The target is an SGNH hydrolase-type esterase domain-containing protein from Microbacteriaceae.

Target sequence: MSDTETPRPDSAPDGPLLLLGDSLTEGGPWQEAFPDREVVNAGRSGDTTADIAARLEEVVAARPAAVVLMAGTNESRRATVEQVVRGLEDILFQLRHELPDARLVVASVLPRERERADWIREVNIHVRQFAPTVKAEFLDLWPVFAEEDGELRAEYTPDRLHLTEAGYAAWAGELRTLLEPQA

Starting minibinder: MREFLKQYEGQKALDVFPSFMYYIADNVKTEEELEEFLEIIKELFDEDIEWYVEKFRFHFEIVR

Structure prediction before any mutation:
Amino acid sequence: MSDTETPRPDSAPDGPLLLLGDSLTEGGPWQEAFPDREVVNAGRSGDTTADIAARLEEVVAARPAAVVLMAGTNESRRATVEQVVRGLEDILFQLRHELPDARLVVASVLPRERERADWIREVNIHVRQFAPTVKAEFLDLWPVFAEEDGELRAEYTPDRLHLTEAGYAAWAGELRTLLEPQA
Amino acid sequence: MREFLKQYEGQKALDVFPSFMYYIADNVKTEEELEEFLEIIKELFDEDIEWYVEKFRFHFEIVR
């Protein structure tokens, strides 16, 4: 390894695609959605941004080529916008520090009940603006998942939080488009 | 530096954070300039911004 550090390409294209998040991430059929690459599903039910930050060592140990972060949903009832944004930013700072060459994607927090839409959209505005500062990409899922009033589209959810198979197919499709553009 | 940064006086740190990240990347090349930047921004906000100060230091050290 040390003899190859200088002449070796700095990118690490062979590592897994790692999905990092909460139960929404945990429930996704990610390996089936990306059958031609290794996928690590690092979703964990109930996780807040602080919970995810506390376990980043295992994310780094997986040596991912790309990390896709979606979190903040579990804080939407109790945390301020600033608290969630700082939590997401802290995760992205740490990931960029530990994985200087990995592709980092942060996805928008998905819509839920329309009553929370303004809060969620404000989080997404700040995270979108932040992402490029650490060379992360923002995956905007809001237009795909939200009704005009900010309600999570009924076809994508049975309960205004969890996703149907159609919802996961839509998420995976947007992610694939971002990760694998027609070259 | 100070003249430019004073335009943000009275705003919330949350709202200006990305702008300050870009400013550092474009305009702050030395540790002396970083310390000047940090001293100025500590004067601009009524809120406790220590979390943001620590992130600016982290970003400067890592991205440089």
């Amino acid at each position: 390894m040390s003899d190859t550090e200088t002449p070796r390409p700095d990118s690490a294209p062979d590592g897994p695609l790692l999905l990092l998040g909460d139960s929404l991430t945990e429930g996704g059929p990610w390996q089936e959605a990306f059958p031609d690459r290794e996928v690590v599903n690092a979703g964990r039910s109930g996780d807040t941004t602080a919970d995810i930050a506390a376990r980043l060592e295992e994310v780094v140990a997986a040596r991912p080529a790309a990390v896709v972060l979606m979190a903040g949903t579990n804080e939407s009832r109790r945390a301020t916008v600033e608290q969630v944004v700082r939590g997401l930013e802290d995760i992205l700072f740490q990931l960029r520090h530990e994985l200087p060459d990995a592709r980092l994607v942060v996805a928008s927090v998905l819509p839920r009940e329309r009553e929370r839409a303004d809060w969620i959209r404000e989080v997404n505005i700040h995270v979108r603006q932040f992402a490029p500062t650490v060379k992360a990409e923002f995956l905007d899922l809001w237009p795909v998942f939200a009704e005009e009033d900010g309600e999570l589209r009924a076809e994508y959810t049975p309960d205004r939080l969890h996703l149907t198979e159609a919802g996961y197919a839509a998420w995976a499709g947007e992610l694939r488009t971002l990760l694998e553009p027609q070259a | 530096m100070r003249e430019f940064l004073k335009q943000y006086e009275g705003q919330k740190a949350l709202d200006v954070f990305p702008s300050f990240m870009y400013y550092i990347a474009d305009n702050v090349k030395t540790e002396e300039e970083l310390e000047e930047f940090l001293e100025i921004i500590k004067e601009l906000f009524d809120e406790d911004i220590e979390w943001y100060v620590e992130k600016f230091r982290f970003h400067f050290e890592i991205v440089r």

All structures and binding effects here are computed predictions, not laboratory measurements.

## Design 1

The binder's Y22 and H59 both rest against the target's T133. Do Y to W at position 22 and H to T at position 59 improve predicted recognition of the target?

Result: No, predicted recognition worsens, and the starting design stays. The binder cannot be placed with confidence. A bulkier ring may crowd T133, or threonine may fall short of it.

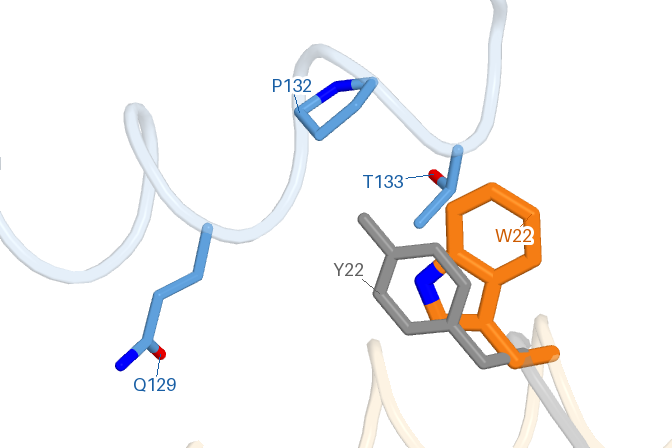
Y to W at position 22 near Q129, P132 and T133, with the old side chain gray, the new one orange and target residues blue. The close-ups each come from a single predicted structure, whose polar contacts are dashed; the discussion ignores those that don't recur across predictions.

## Design 2

The binder's L14 touches the target's E82, V85 and H126, while its F58 meets F93 and H97. Do L to F at position 14 and F to L at position 58 compromise predicted binding?

Result: No, it roughly matches the start, which is retained. F14 adds the target's V81, and L58 keeps both neighbors. Each site seems to tolerate another sizable hydrophobic residue.

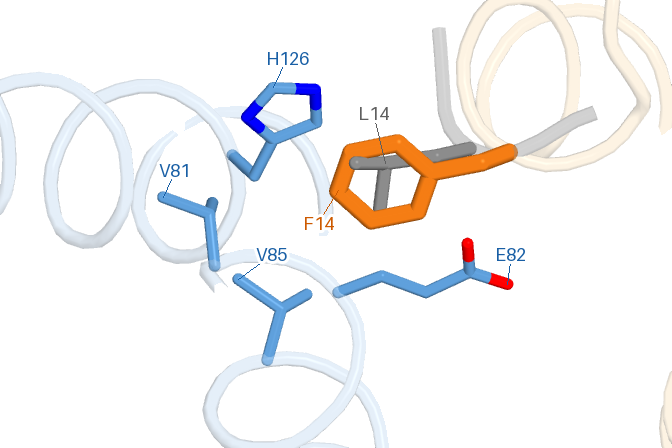
L to F at position 14, beside the target's V81, E82, V85 and H126.

## Design 3

L to F at position 14, by the target's E82, V85 and H126, now comes with I to V at position 24, which has no steady target contact. Is predicted binding lower or higher?

Result: Neither; it is essentially the same, and neither edit is kept. F14 again reaches V81, V24 stays off the interface, and the binder's H59 hydrogen-bonds to the backbone of target T133. Extra contacts evidently need not bring a gain.

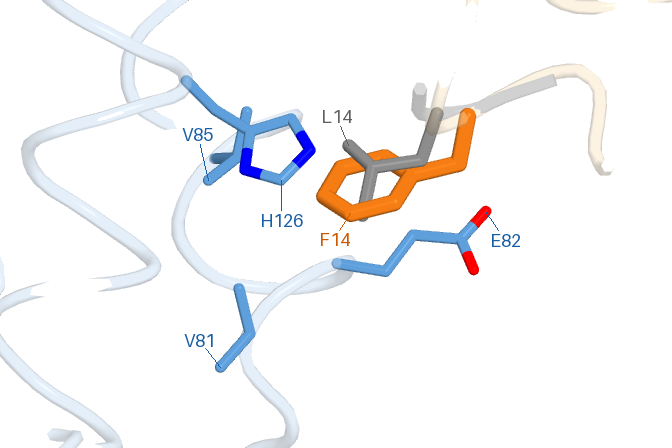
L to F at position 14, with the target's V81, E82, V85 and H126.

## Design 4

The binder's K55 forms a salt bridge with the target's D90 and, like F58, leans on F93. F58 also meets H97. What do K to Y at position 55 and F to A at position 58 do to binding?

Result: They weaken predicted binding and are dropped. No reliable pose emerges. Tyrosine cannot supply the charge for D90, and alanine probably leaves F93 and H97 less covered.

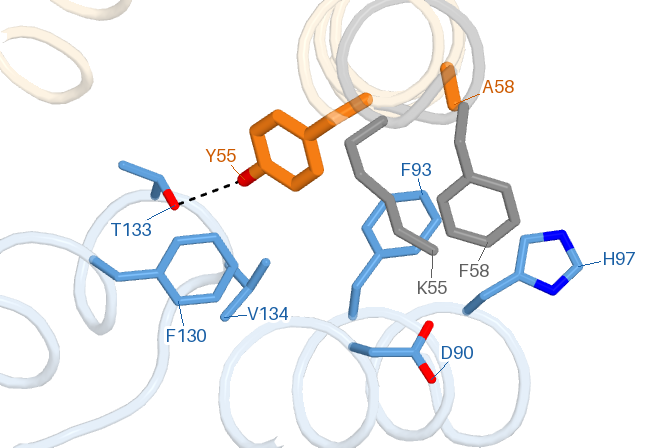
K to Y at position 55 and F to A at position 58, near the target's D90, F93 and H97.

## Design 5

The binder's M21 lies against the target's F93, F130 and T133, and its Y52 hydrogen-bonds to E82. Would M to R at position 21 and Y to S at position 52 be an upgrade?

Result: No, a large predicted downgrade with an uncertain pose, so the start remains. Arginine would bring charge into a largely nonpolar patch, and serine is probably too short to reach E82.

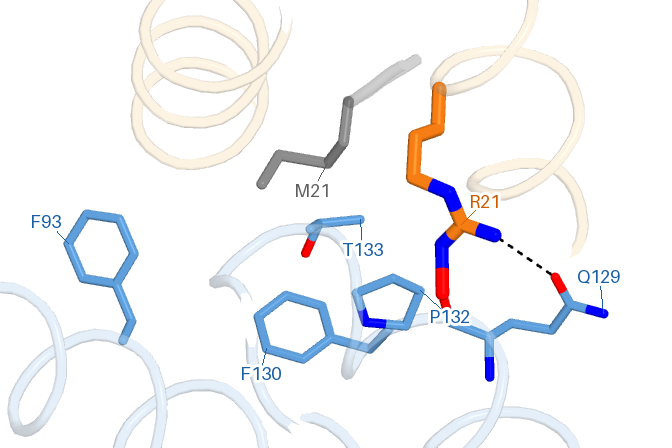
M to R at position 21, near the target's F93, F130 and T133.

## Design 6

The binder's A13 makes no steady target contact, and its H59 touches the target's T133. Do A to L at position 13 and H to F at position 59 improve predicted recognition?

Result: Yes, greatly, and this becomes the best design so far. F59 lies against the target's F93, and the binder's W51 gains contact with E89 and D90. Pairing two aromatic rings is a plausible benefit, though L13, still off the interface, could help by stabilizing its helix.

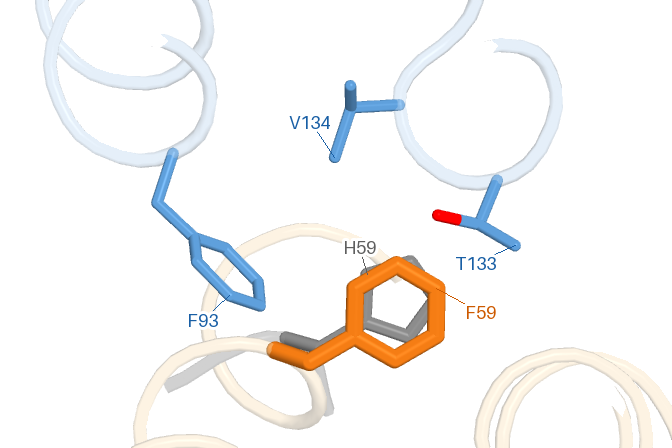
H to F at position 59, beside the target's F93, T133 and V134.

## Design 7

The binder's M21 now touches the target's F93 and T133, while D46 sits in a loop without steady target contact. Do M to L at position 21 and D to T at position 46 compromise predicted binding?

Result: No, they improve it greatly, and both carry forward. L21 also reaches the target's F130, F59 adds T133, and the binder's E47 no longer sits near the like-charged target E82. T46 makes no steady contact. A snugger leucine and less repulsion may both contribute.

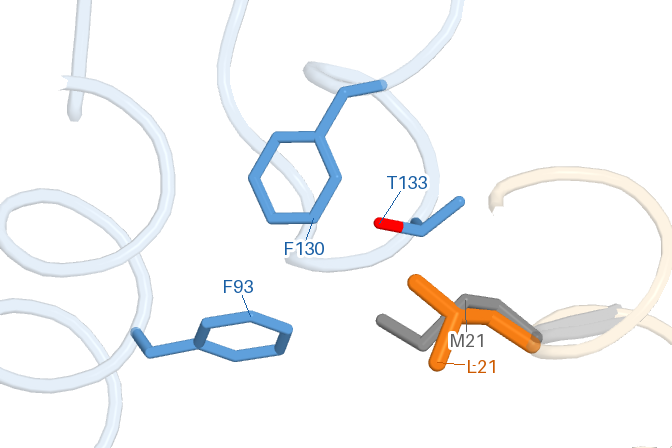
M to L at position 21, facing the target's F93, F130 and T133.

## Design 8

The binder's F59 covers the target's F93 and T133, and its I62 touches H97. Is predicted binding lower or higher after F to L at position 59 and I to S at position 62?

Result: Much lower, so design 7 remains the best design so far. L59 loses steady contact, S62 only grazes H97, and the binder's E47 is back near target E82. The smaller side chains probably loosen this end of the helix from the target.

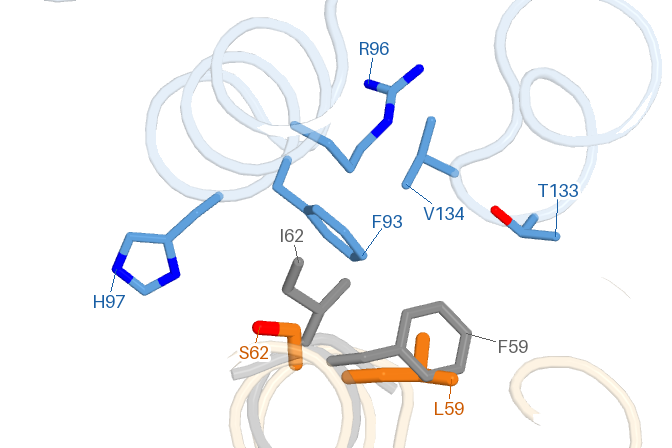
F to L at position 59 and I to S at position 62, near the target's F93, H97 and T133.

## Design 9

The binder's Y52 hydrogen-bonds to the target's E82 and rests on R86, while I62 meets H97. What do Y to D at position 52 and I to S at position 62 do to binding?

Result: They sharply weaken predicted binding and are discarded. The binder has no dependable placement. Aspartate could repel E82, but the serine also appeared in design 8 and may share the blame.

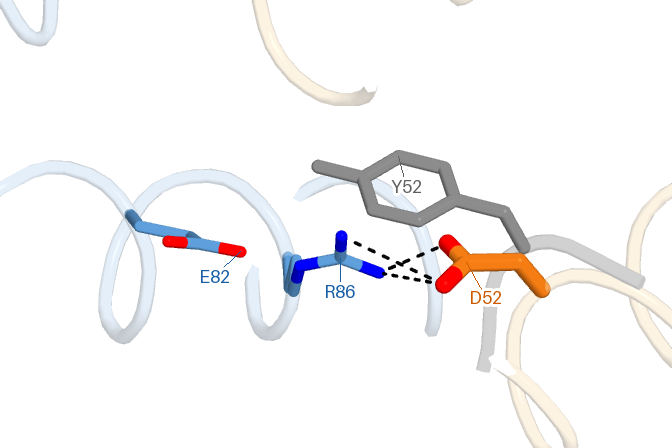
Y to D at position 52, near the target's E82 and R86.

## Design 10

The binder's F17 sits against the target's E89, F93 and F130, and F59 against F93 and T133. Would F to N at position 17 and F to M at position 59 be an upgrade?

Result: No, a steep predicted downgrade, and neither is kept. M59 retains its neighbors, but N17 is left with a hydrogen bond to E89. That polar link seems a poor trade for covering two aromatic rings, although methionine may also cost something.

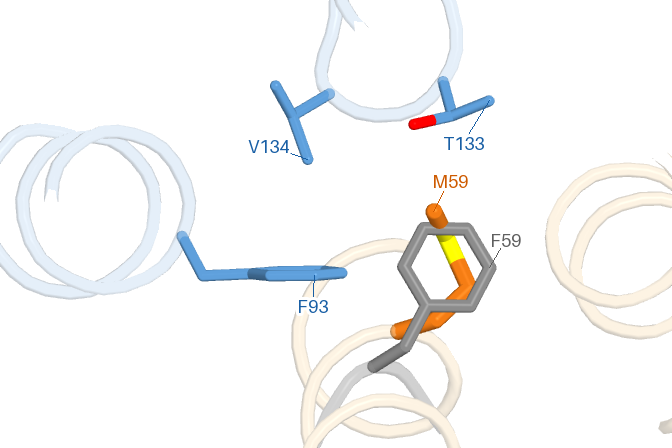
F to M at position 59, with the target's F93, T133 and V134.

## Design 11

The binder's F17 and F58 share the target's F93, with F17 also touching E89 and F130, and F58 touching H97. Do F to I at position 17 and F to V at position 58 improve predicted recognition?

Result: No, it worsens greatly, and design 7 stands. I17 merely brushes E89, and V58 keeps only H97. The binder's W51 and Y52 lose their hydrogen bonds to target D90 and E82, with Y52 switching to E89. These shorter side chains apparently cannot reach F93.

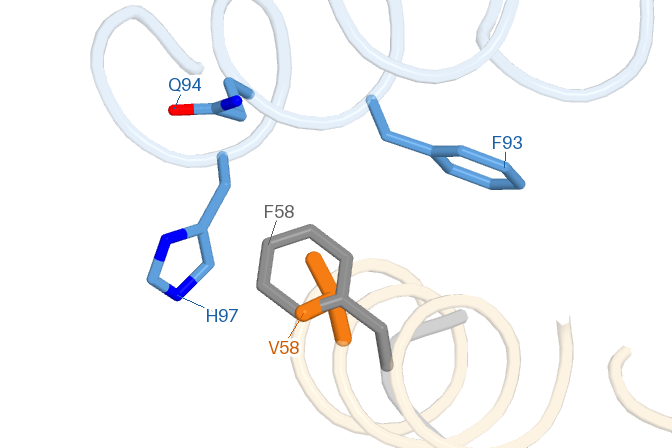
F to V at position 58, near the target's F93, Q94 and H97.

## Design 12

The binder's L14 spans the target's E82, V85 and H126, and I62 meets H97. Do L to A at position 14 and I to T at position 62 compromise predicted binding?

Result: Yes, severely, so both are dropped. A14 touches only E82, while T62 still meets H97. New contacts from binder D48 to target R86 and binder V63 to target V134 do not compensate. Since phenylalanine was tolerated at 14, that position probably needs bulk, though threonine may also hurt.

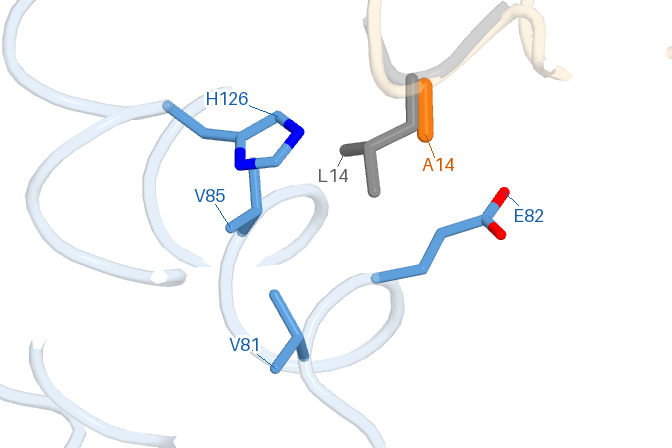
L to A at position 14, beside the target's V81, E82, V85 and H126.

## Design 13

The binder's L21 and F59 both touch the target's F93 and T133, and L21 also reaches F130. Is predicted binding lower or higher after L to M at position 21 and F to Y at position 59?

Result: Lower, and design 7 stays. M21 keeps the same neighbors, while Y59 adds the target's V134 and a hydrogen bond to the T133 backbone. These contacts do not explain the loss, though the return of binder E47 near target E82 may contribute.

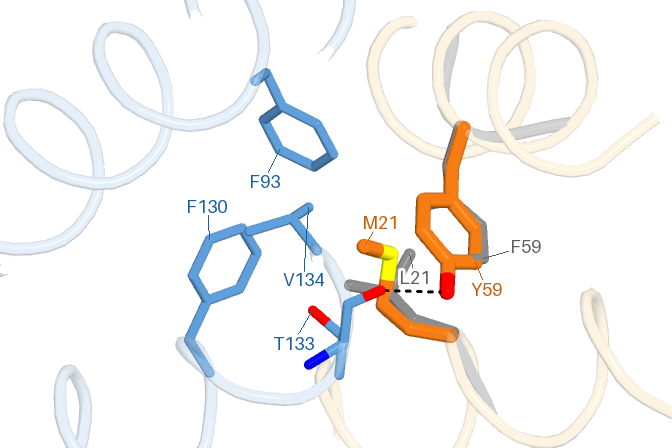
F to Y at position 59 and L to M at position 21, by the target's F93, F130, T133 and V134.

## Design 14

The binder's F58 touches the target's F93 and H97, and F59 touches F93 and T133. What do F to R at position 58 and F to I at position 59 do to binding?

Result: They greatly weaken predicted binding and are not kept. R58 trades H97 for a hydrogen bond to target Q94, and the binder's I62 also loses H97. I59 keeps its neighbors. Uncovering H97 may cost more than the new bond returns.

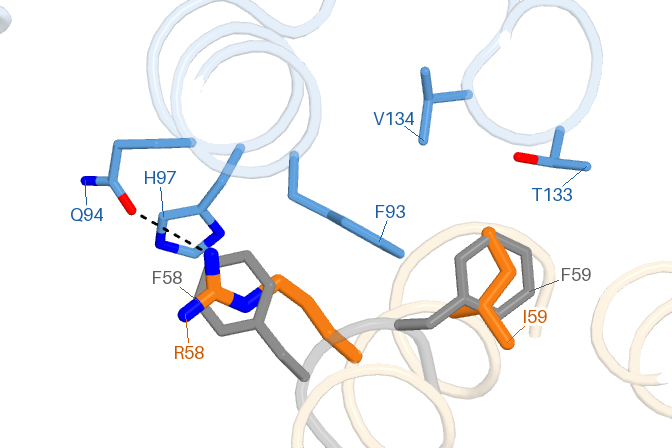
F to I at position 59 and F to R at position 58, near the target's F93, Q94, H97 and T133.

## Design 15

The binder's F58 and F59 flank the target's F93, touching H97 and T133 respectively. Would F to Y at position 58 and F to M at position 59 be an upgrade?

Result: No, a large predicted downgrade, leaving design 7 in place. Both residues keep their neighbors, so their contacts offer little explanation. The binder's E47 again approaches target E82, and flexible methionine may fit less well than a ring.

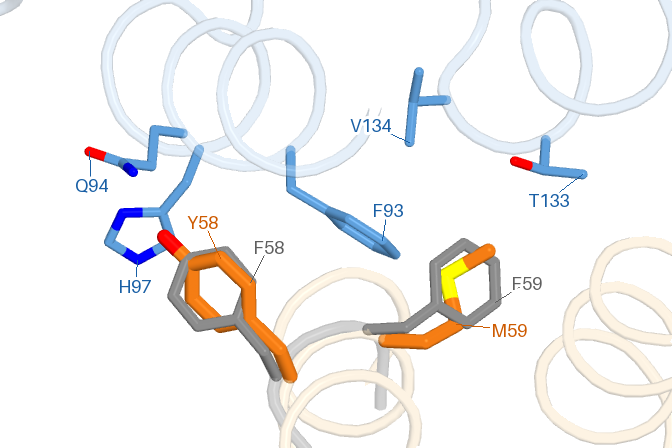
F to Y at position 58 and F to M at position 59, by the target's F93, H97 and T133.

## Design 16

The binder's I41, in its third helix, has no steady target contact, while F58 meets the target's F93 and H97. Do I to F at position 41 and F to L at position 58 improve predicted recognition?

Result: Yes, and this becomes the best design so far. L58 keeps both neighbors, and the binder's D48 forms a salt bridge with target R86, though it also nears the like-charged E82. F41 stays off the interface and might adjust the binder's core. Leucine brought no gain with a different partner edit in design 2, so the credit is uncertain.

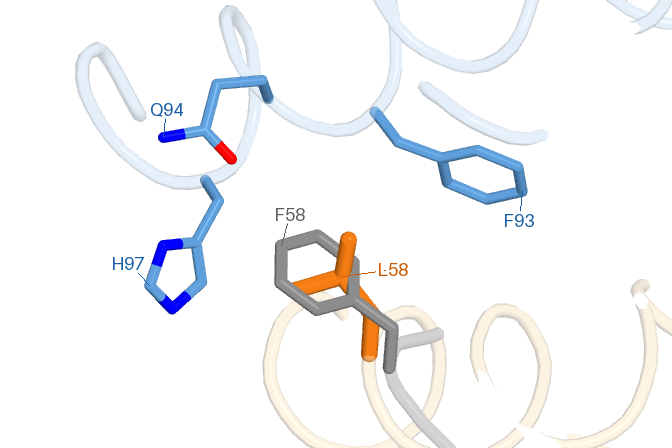
F to L at position 58, beside the target's F93, Q94 and H97.

## Design 17

The binder's L21 fits against the target's F93, F130 and T133, while Y52 engages E82 and R86. Do L to F at position 21 and Y to V at position 52 compromise predicted binding?

Result: Yes, heavily, and design 16 stays. The pose becomes unreliable. Phenylalanine may overfill the space at 21, and valine cannot make tyrosine's hydrogen bond.

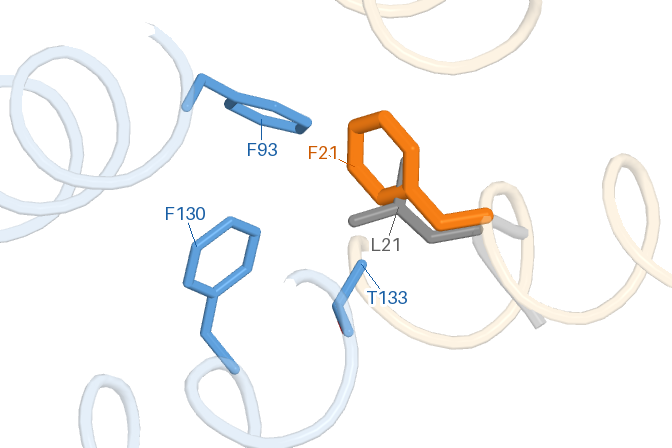
L to F at position 21, near the target's F93, F130 and T133.

## Design 18

The binder's Y52 engages the target's E82 and R86, and I62 now reaches F93, R96 and H97. Is predicted binding lower or higher after Y to M at position 52 and I to V at position 62?

Result: Much lower, with no trustworthy pose, so neither edit is kept. Methionine lacks the hydroxyl for E82, and valine offers less surface. Every replacement of Y52 left the pose uncertain, suggesting an anchoring role, although none was tested alone.

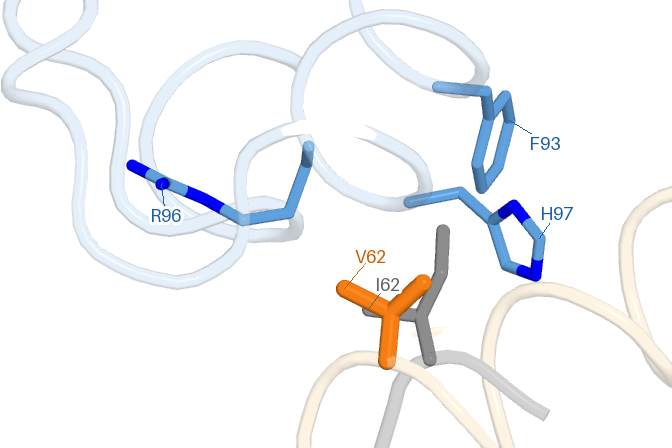
I to V at position 62, near the target's F93, R96 and H97.

## What the predictions favor

Design 16 is the best overall, with a confidently modelled interface and far better predicted binding than the start. It carries L13, L21, F41, T46, L58 and F59.

Final sequence: MREFLKQYEGQKLLDVFPSFLYYIADNVKTEEELEEFLEIFKELFTEDIEWYVEKFRLFFEIVR

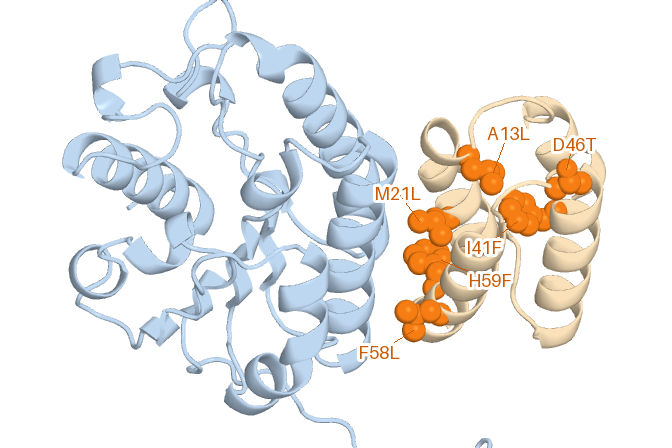
The final complex, with the target pale blue, the binder pale orange and side chains that differ from the start as orange spheres.

The predictions favor hydrophobic side chains from the binder's second and fourth helices surrounding the target's F93. Phenylalanine at 17 and leucine at 21 also cover F130. Phenylalanine at 59 extends to T133 and V134, while leucine or phenylalanine at 58 and isoleucine at 62 cover H97. Position 14 suits a large nonpolar residue against V85 and H126, and the binder's P18 and Y22 rest on Q129 and T133.

Along the target's charged edge, the favored design uses Y52 to hydrogen-bond with E82, W51 and K55 to engage D90, and D48 to pair with R86.

The predictions argue against shrinking positions 14, 17 and 62, going smaller than leucine at 58, placing charge at 21 or 58, and replacing Y52 or F59. Acidic residues near the target's E82 deserve caution, though D48 is tolerated. Because all edits came in pairs, each of these preferences is an inference.